# Tuning a minibinder against a Bacillaceae monooxygenase family protein

The target, an antibiotic biosynthesis monooxygenase family protein from Bacillaceae: MVTEQATLIIKQDLVSEFVVAIGEAFPLLINNAGYLSHQLMQSIEFPNHFLLIVQWATLEDHVNGFIGSSQFSKWEQRIKHFFSEEPTVLHYYMIQ

The starting minibinder, 81 residues long: QESYEDILSEARRALQDLYRQVKRDHPDSRAVERAAVEMIRYYSRFRWRFGEAKSAEDARRYLDEFLREARREFRREGLLQ

Modelled complex:
Amino acid sequence: MVTEQATLIIKQDLVSEFVVAIGEAFPLLINNAGYLSHQLMQSIEFPNHFLLIVQWATLEDHVNGFIGSSQFSKWEQRIKHFFSEEPTVLHYYMIQ
Amino acid sequence: QESYEDILSEARRALQDLYRQVKRDHPDSRAVERAAVEMIRYYSRFRWRFGEAKSAEDARRYLDEFLREARREFRREGLLQ
Repeated sequence: MVTEQATLIIKQDLVSEFVVAIGEAFPLLINNAGYLSHQLMQSIEFPNHFLLIVQWATLEDHVNGFIGSSQFSKWEQRIKHFFSEEPTVLHYYMIQ
Repeated sequence: QESYEDILSEARRALQDLYRQVKRDHPDSRAVERAAVEMIRYYSRFRWRFGEAKSAEDARRYLDEFLREARREFRREGLLQ
């Protein structure tokens, strides 16, 4: 299992629209092979900062979905215009 | 003149080919996993810069930089010559 952590910084005037749009776009994420679950969290200190946490069954599934999936490309097209800067994406193995 | 879509399609194919080659040659390598997550980060940066490109020439330059960085990462891990 691999955890993807995406830090999303949203244009200040588009936060409410972003929450609606990403909620509507989640089926495109869910329909990727190897998807297990996700959580979207909003920062208390900076309300335009979000963490998207996605669990993938394997790293290979995530790589194949990211590179080759039209669903993932459509996902990006729906939400990328909300970002004020490049998302930061990191990956983690579960240790415990 | 090369279109933005042609450049993006090339990026995806080149990345898929590189990953498939390396995975085939090193099927259970932890080094492949490390290089693959770095490749995702480089591709994400390319996609961001690509979306801000002012011309197809700039977009081509960003693709060439991405491919060099991705190949360098795989070489650093001993996965490419």

The site combines a helical stretch of the target, from Leu59 to Lys80, with a loop around Phe83 to Pro87, strand residues Val89 and His91, and nearby Tyr93. The binder meets it with its first two helices. All structures and binding effects here come from computation rather than experiment.

## Step 1: Positions 16 and 47

With arginine in place of Gln16 and phenylalanine in place of Arg47, predicted binding is about the same, so the starting sequence remains the working design. Position 16 still rests on the target's Ile67. Phe47 trades a salt bridge to target Glu76 for packing along Glu76, Gln77 and Lys80.

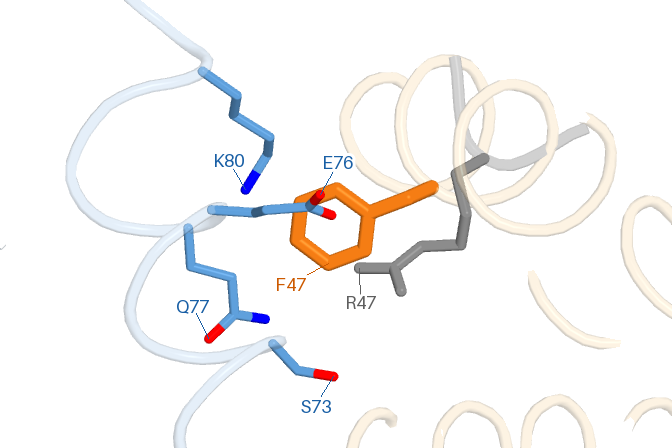
Phenylalanine (orange) in place of Arg47 (gray), with target Ser73, Glu76, Gln77 and Lys80 in blue. These views use one predicted model apiece and draw its polar contacts as dashes; some don't hold up in repeat predictions, and the text doesn't count them.

## Step 2: Positions 30 and 33

Valine in place of Arg30 and leucine in place of Glu33 are expected to make a weaker binder. Val30 loses touch with the target's Tyr93, while Leu33 keeps its packing but cannot hydrogen-bond to that tyrosine. Either loss could be responsible.

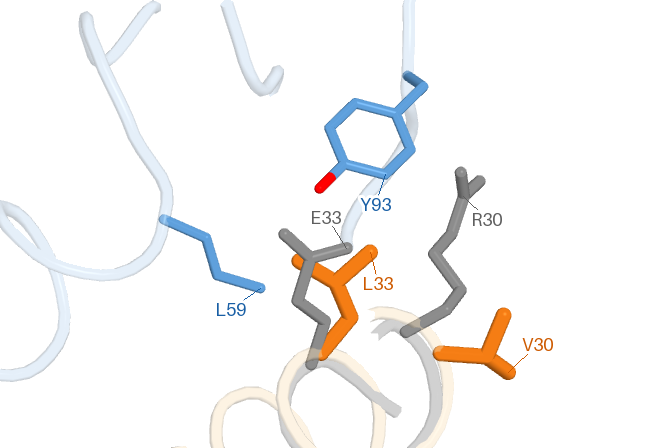
Leucine in place of Glu33 and valine in place of Arg30, with target Leu59 and Tyr93.

## Step 3: Positions 37 and 41

Lysine in place of Val37, with tyrosine in place of Arg41, also weakens predicted binding. No reliable pose emerges, though putting a charge where valine lay against target Leu59 and His91 is a plausible cost.

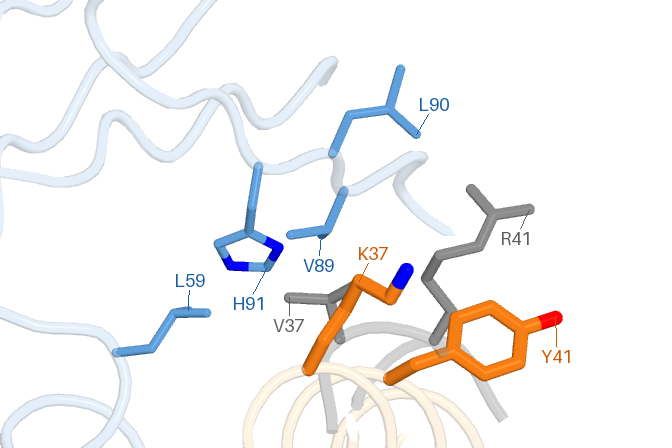
Lysine in place of Val37 and tyrosine in place of Arg41, with target Leu59, Val89, Leu90 and His91.

## Step 4: Positions 36 and 40

The variant with histidine in place of Ala36 and glutamate in place of Ile40 is expected to be a weaker binder. Its placement is uncertain. Ile40 had covered the target's Val63, Phe66 and His91, a largely nonpolar patch that probably suits a carboxylate poorly.

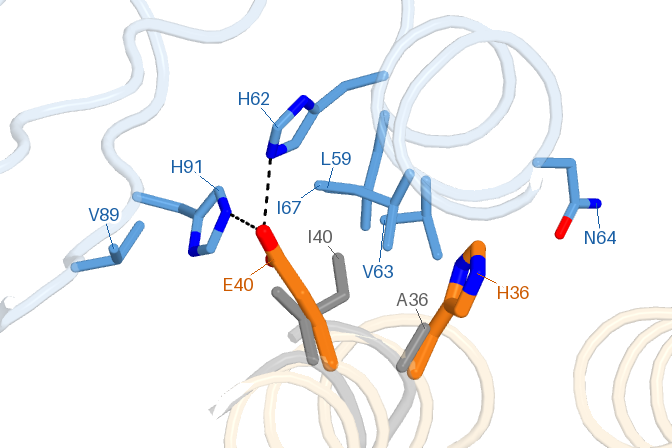
Glutamate in place of Ile40 and histidine in place of Ala36, with target residues including Leu59, Val63 and His91.

## Step 5: Positions 15 and 36

Tryptophan in place of Leu15 and leucine in place of Ala36 are expected to give a stronger binder, and both enter the working design. On the first helix, Trp15 spans target Val63 and Ile67 and hydrogen-bonds to Asn64. On the second, Leu36 lies against target Leu59, Glu60 and Val63, a surface alanine hardly reached. Burying more nonpolar surface probably helps, though neither swap can take the credit alone.

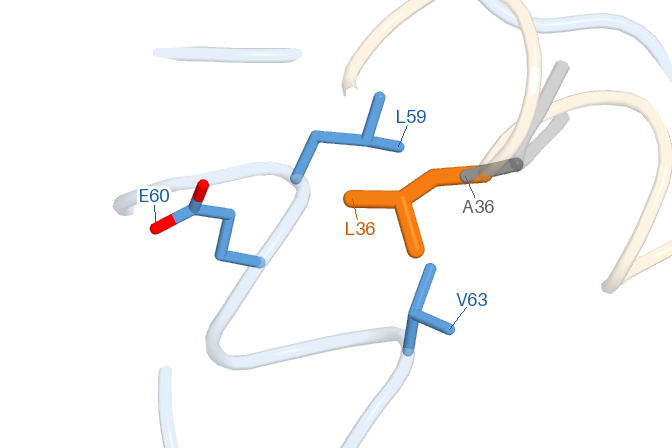
Leucine in place of Ala36, with target Leu59, Glu60 and Val63.

## Step 6: Position 19

Threonine in place of Tyr19 lowers the expected affinity. Tyrosine lay across the target's Glu60 and Asn64, hydrogen-bonding to Glu60. Threonine touches Val63 and bonds to Asn64 instead, while the binder's Trp15 loses its own bond to that asparagine.

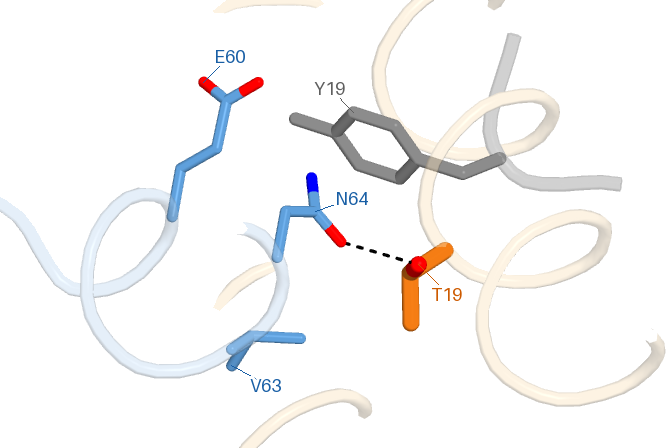
Threonine in place of Tyr19, with target Glu60, Val63 and Asn64.

## Step 7: Positions 12 and 51

Isoleucine in place of Arg12 and tryptophan in place of Gly51 leave predicted binding essentially level, and neither is kept. Trp51 gains contacts with target Glu76, Gln77 and Lys80, but Ile12 gives up arginine's hydrogen bonds to the target backbone at Asn64 and Ile67. The effects may cancel.

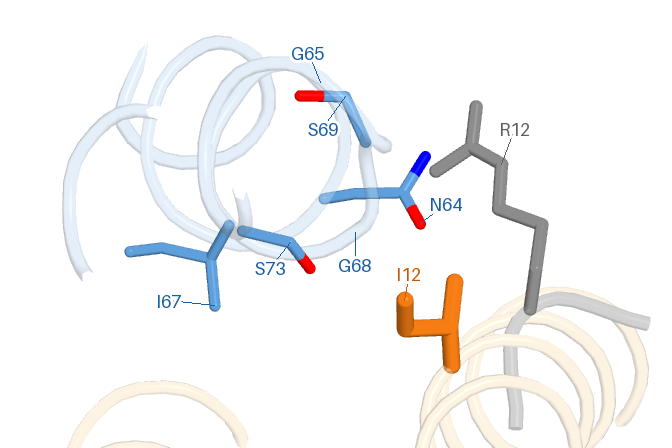
Isoleucine in place of Arg12, with target residues including Asn64, Ile67, Gly68 and Ser73.

## Step 8: Positions 40 and 44

With alanine in place of Ile40 and leucine in place of Ser44, the protein is expected to be a stronger binder and becomes the working design. Serine only grazed the target, whereas Leu44 settles against its hydrophobic Ile67, Phe72 and Val89. Ala40 keeps target Val63 but lets go of His91. It may make room for the leucine one turn away, although the swaps are not tested separately.

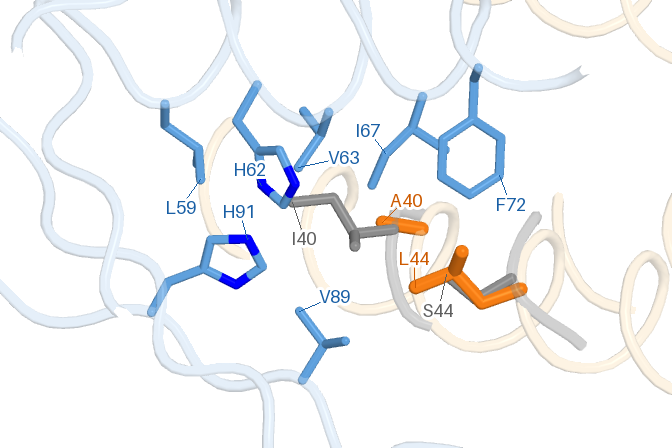
Alanine in place of Ile40 and leucine in place of Ser44, with target residues including Val63, Ile67, Phe72 and Val89.

## Step 9: Positions 36 and 48

A much weaker binder is expected from valine in place of Leu36 and lysine in place of Trp48. There is no trustworthy pose to inspect. However, Trp48 had covered target Lys80, Phe83, Glu85, Glu86 and Pro87, and a flexible lysine is unlikely to replace that broad ring. Shortening Leu36 may add to the damage.

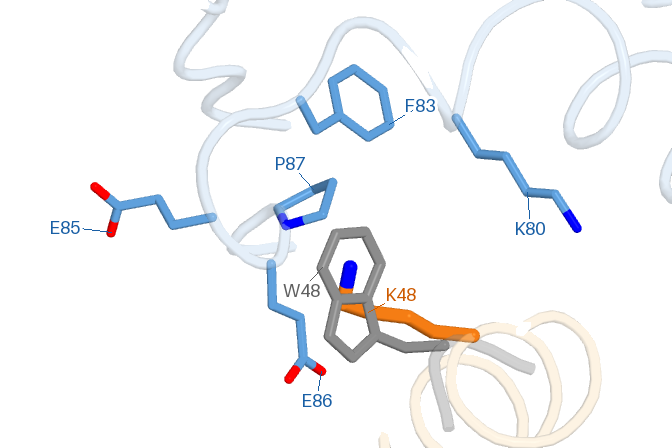
Lysine in place of Trp48, with target Lys80, Phe83, Glu85, Glu86 and Pro87.

## Step 10: Positions 19 and 44

Lysine in place of Tyr19 and tryptophan in place of Leu44 sharply weaken predicted binding. Trp44 retains only Phe72 of leucine's target partners, suggesting it is too bulky here. Lys19 hydrogen-bonds to target Asn64 but loses tyrosine's packing, so both swaps are suspect.

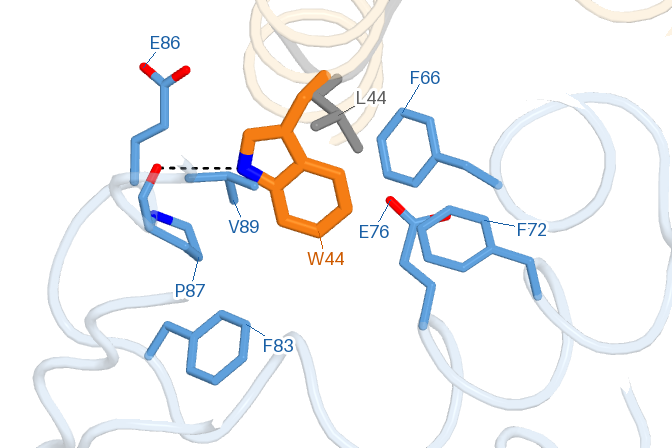
Tryptophan in place of Leu44, with target residues including Phe66, Phe72 and Val89.

## Step 11: Position 19

Glutamine in place of Tyr19 is expected to make a far weaker binder. Gln19 finds no lasting contact, the binder shifts, and its Trp15 loses hold of target Val63 and Asn64. Packing at position 19 may help seat the whole first helix.

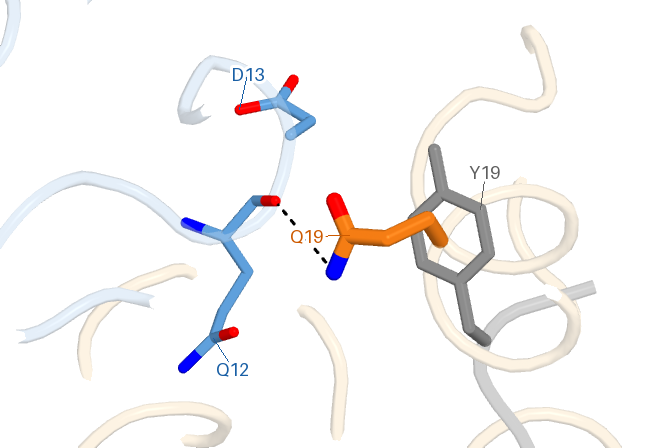
Glutamine in place of Tyr19, with the old binder laid onto the new pose and target Gln12 and Asp13 drawn.

## Step 12: Position 19

Leucine in place of Tyr19 is expected to make a stronger binder, and the swap is carried forward. Leu19 rests on target Asn64, and the binder's Leu36 regains target Leu59. These modest changes explain the gain only partly. Taken with threonine, lysine and glutamine, they suggest that substantial nonpolar packing matters more here than hydrogen bonding.

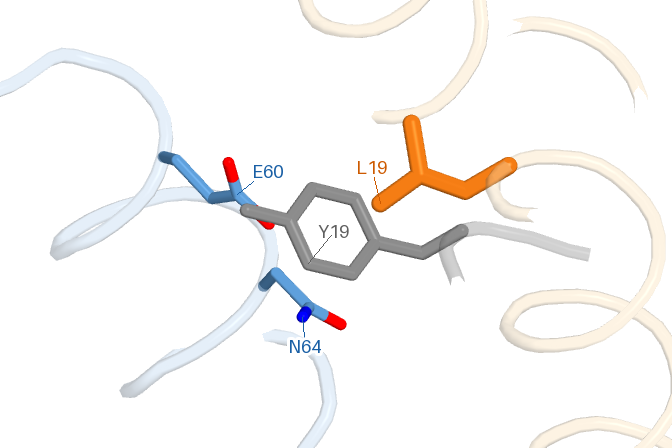
Leucine in place of Tyr19, with target Glu60 and Asn64.

## Step 13: Position 37

With alanine in place of Val37, the expected affinity falls. Both side chains merely brush the target, but the binder's neighboring Leu36 comes away from target Leu59 and Val63. Valine may therefore act as a support.

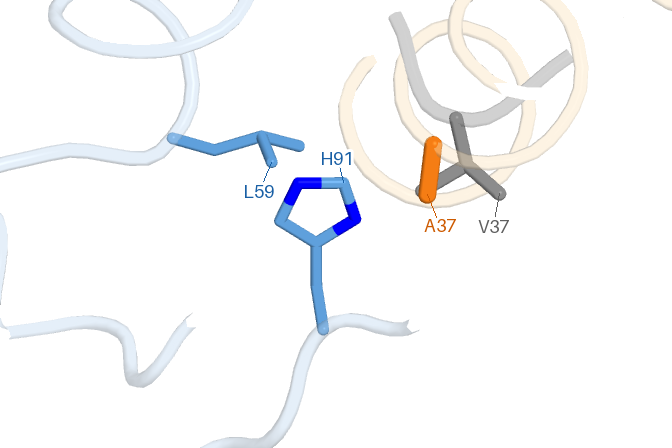
Alanine in place of Val37, with target Leu59 and His91.

## Step 14: Positions 19 and 33

Tyrosine in place of Leu19 and aspartate in place of Glu33 yield what is expected to be a weaker binder. Asp33 preserves the hydrogen bond to target Tyr93, and contacts are actually gained, so they do not explain the decline. Undoing step 12 could be enough.

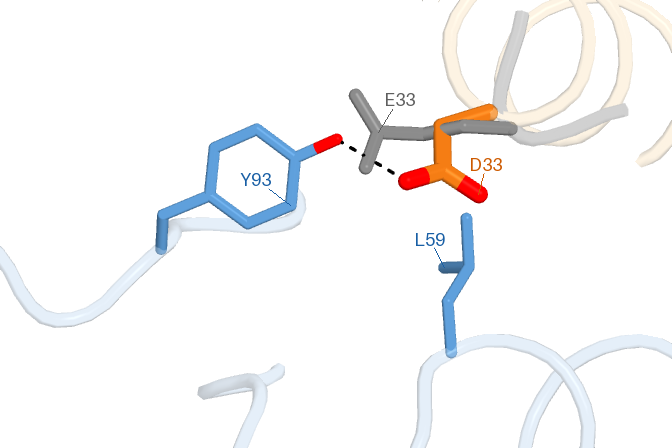
Aspartate in place of Glu33, with target Leu59 and Tyr93.

## Step 15: Position 16

Isoleucine in place of Gln16 is predicted to weaken binding. Both residues only skim the target near Gly68, and the contacts offer no clear reason.

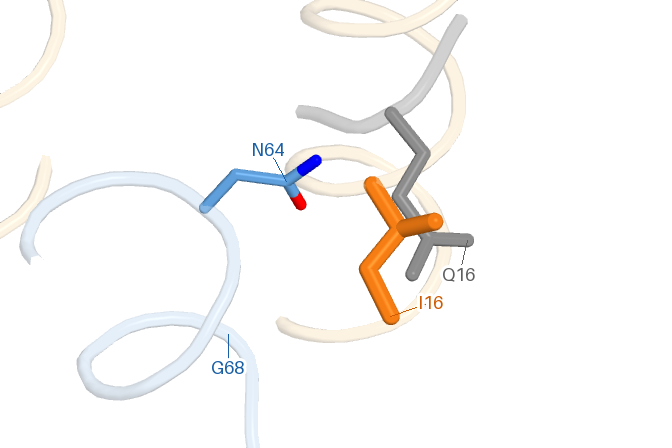
Isoleucine in place of Gln16, with target Asn64 and Gly68.

## Step 16: Positions 36 and 47

Given arginine in place of Leu36 and glutamine in place of Arg47, the design is expected to be a much weaker binder. Arg36 forms a salt bridge with target Glu60 but abandons Leu59 and Val63. Gln47 loses the salt bridge to target Glu76 and the hydrogen bond to Ser73. The new charge pair apparently cannot repay the combined losses.

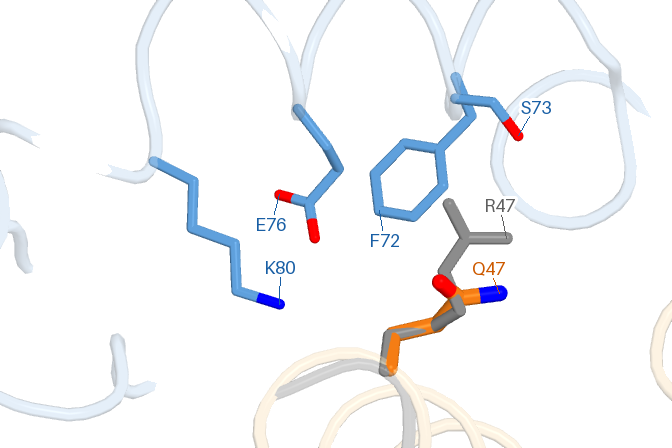
Glutamine in place of Arg47, with target Phe72, Ser73, Glu76 and Lys80.

## Step 17: Position 58

Glutamate in place of Asp58 makes no appreciable difference to predicted binding and is not adopted. This position, on the binder's third helix, makes no persistent target contact with either side chain.

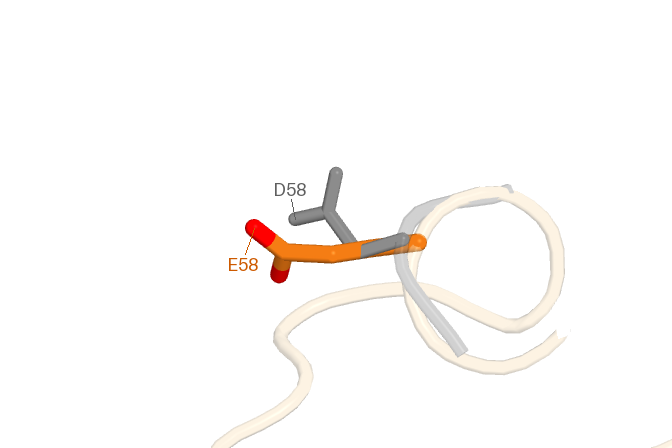
Glutamate in place of Asp58, with no target residue near enough to draw.

## What this target wants

The best design overall: QESYEDILSEARRAWQDLLRQVKRDHPDSRAVERALVEMARYYLRFRWRFGEAKSAEDARRYLDEFLREARREFRREGLLQ

It carries Trp15, Leu19, Leu36, Ala40 and Leu44. Its interface is confidently modelled, and it is expected to be a far stronger binder than the starting design.

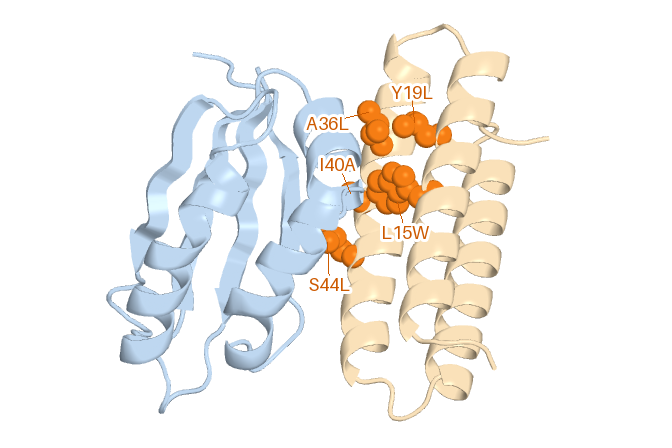
The final complex, with the target pale blue, the binder pale orange and the changed side chains as orange spheres.

The predictions favor well-fitted nonpolar side chains over the target's helical face. Binder Trp15 and Leu36 share target Val63, Leu19 rests on the Asn64 to which Trp15 hydrogen-bonds, and Leu44, paired with a small Ala40, meets target Ile67, Phe72 and Val89. Binder Trp48 supplies a broad aromatic surface for the loop, and Val37 seems to brace Leu36. Around this core, the binder's Lys23, Glu33 and Arg47 make polar links to the target's Glu60, Tyr93 and Glu76, respectively.

The predictions disfavor threonine or glutamine at binder position 19, alanine at 37 and isoleucine at 16. Paired swaps also argue, less directly, against charges at 36, 37, 40 and 48, and against a ring as large as tryptophan at 44.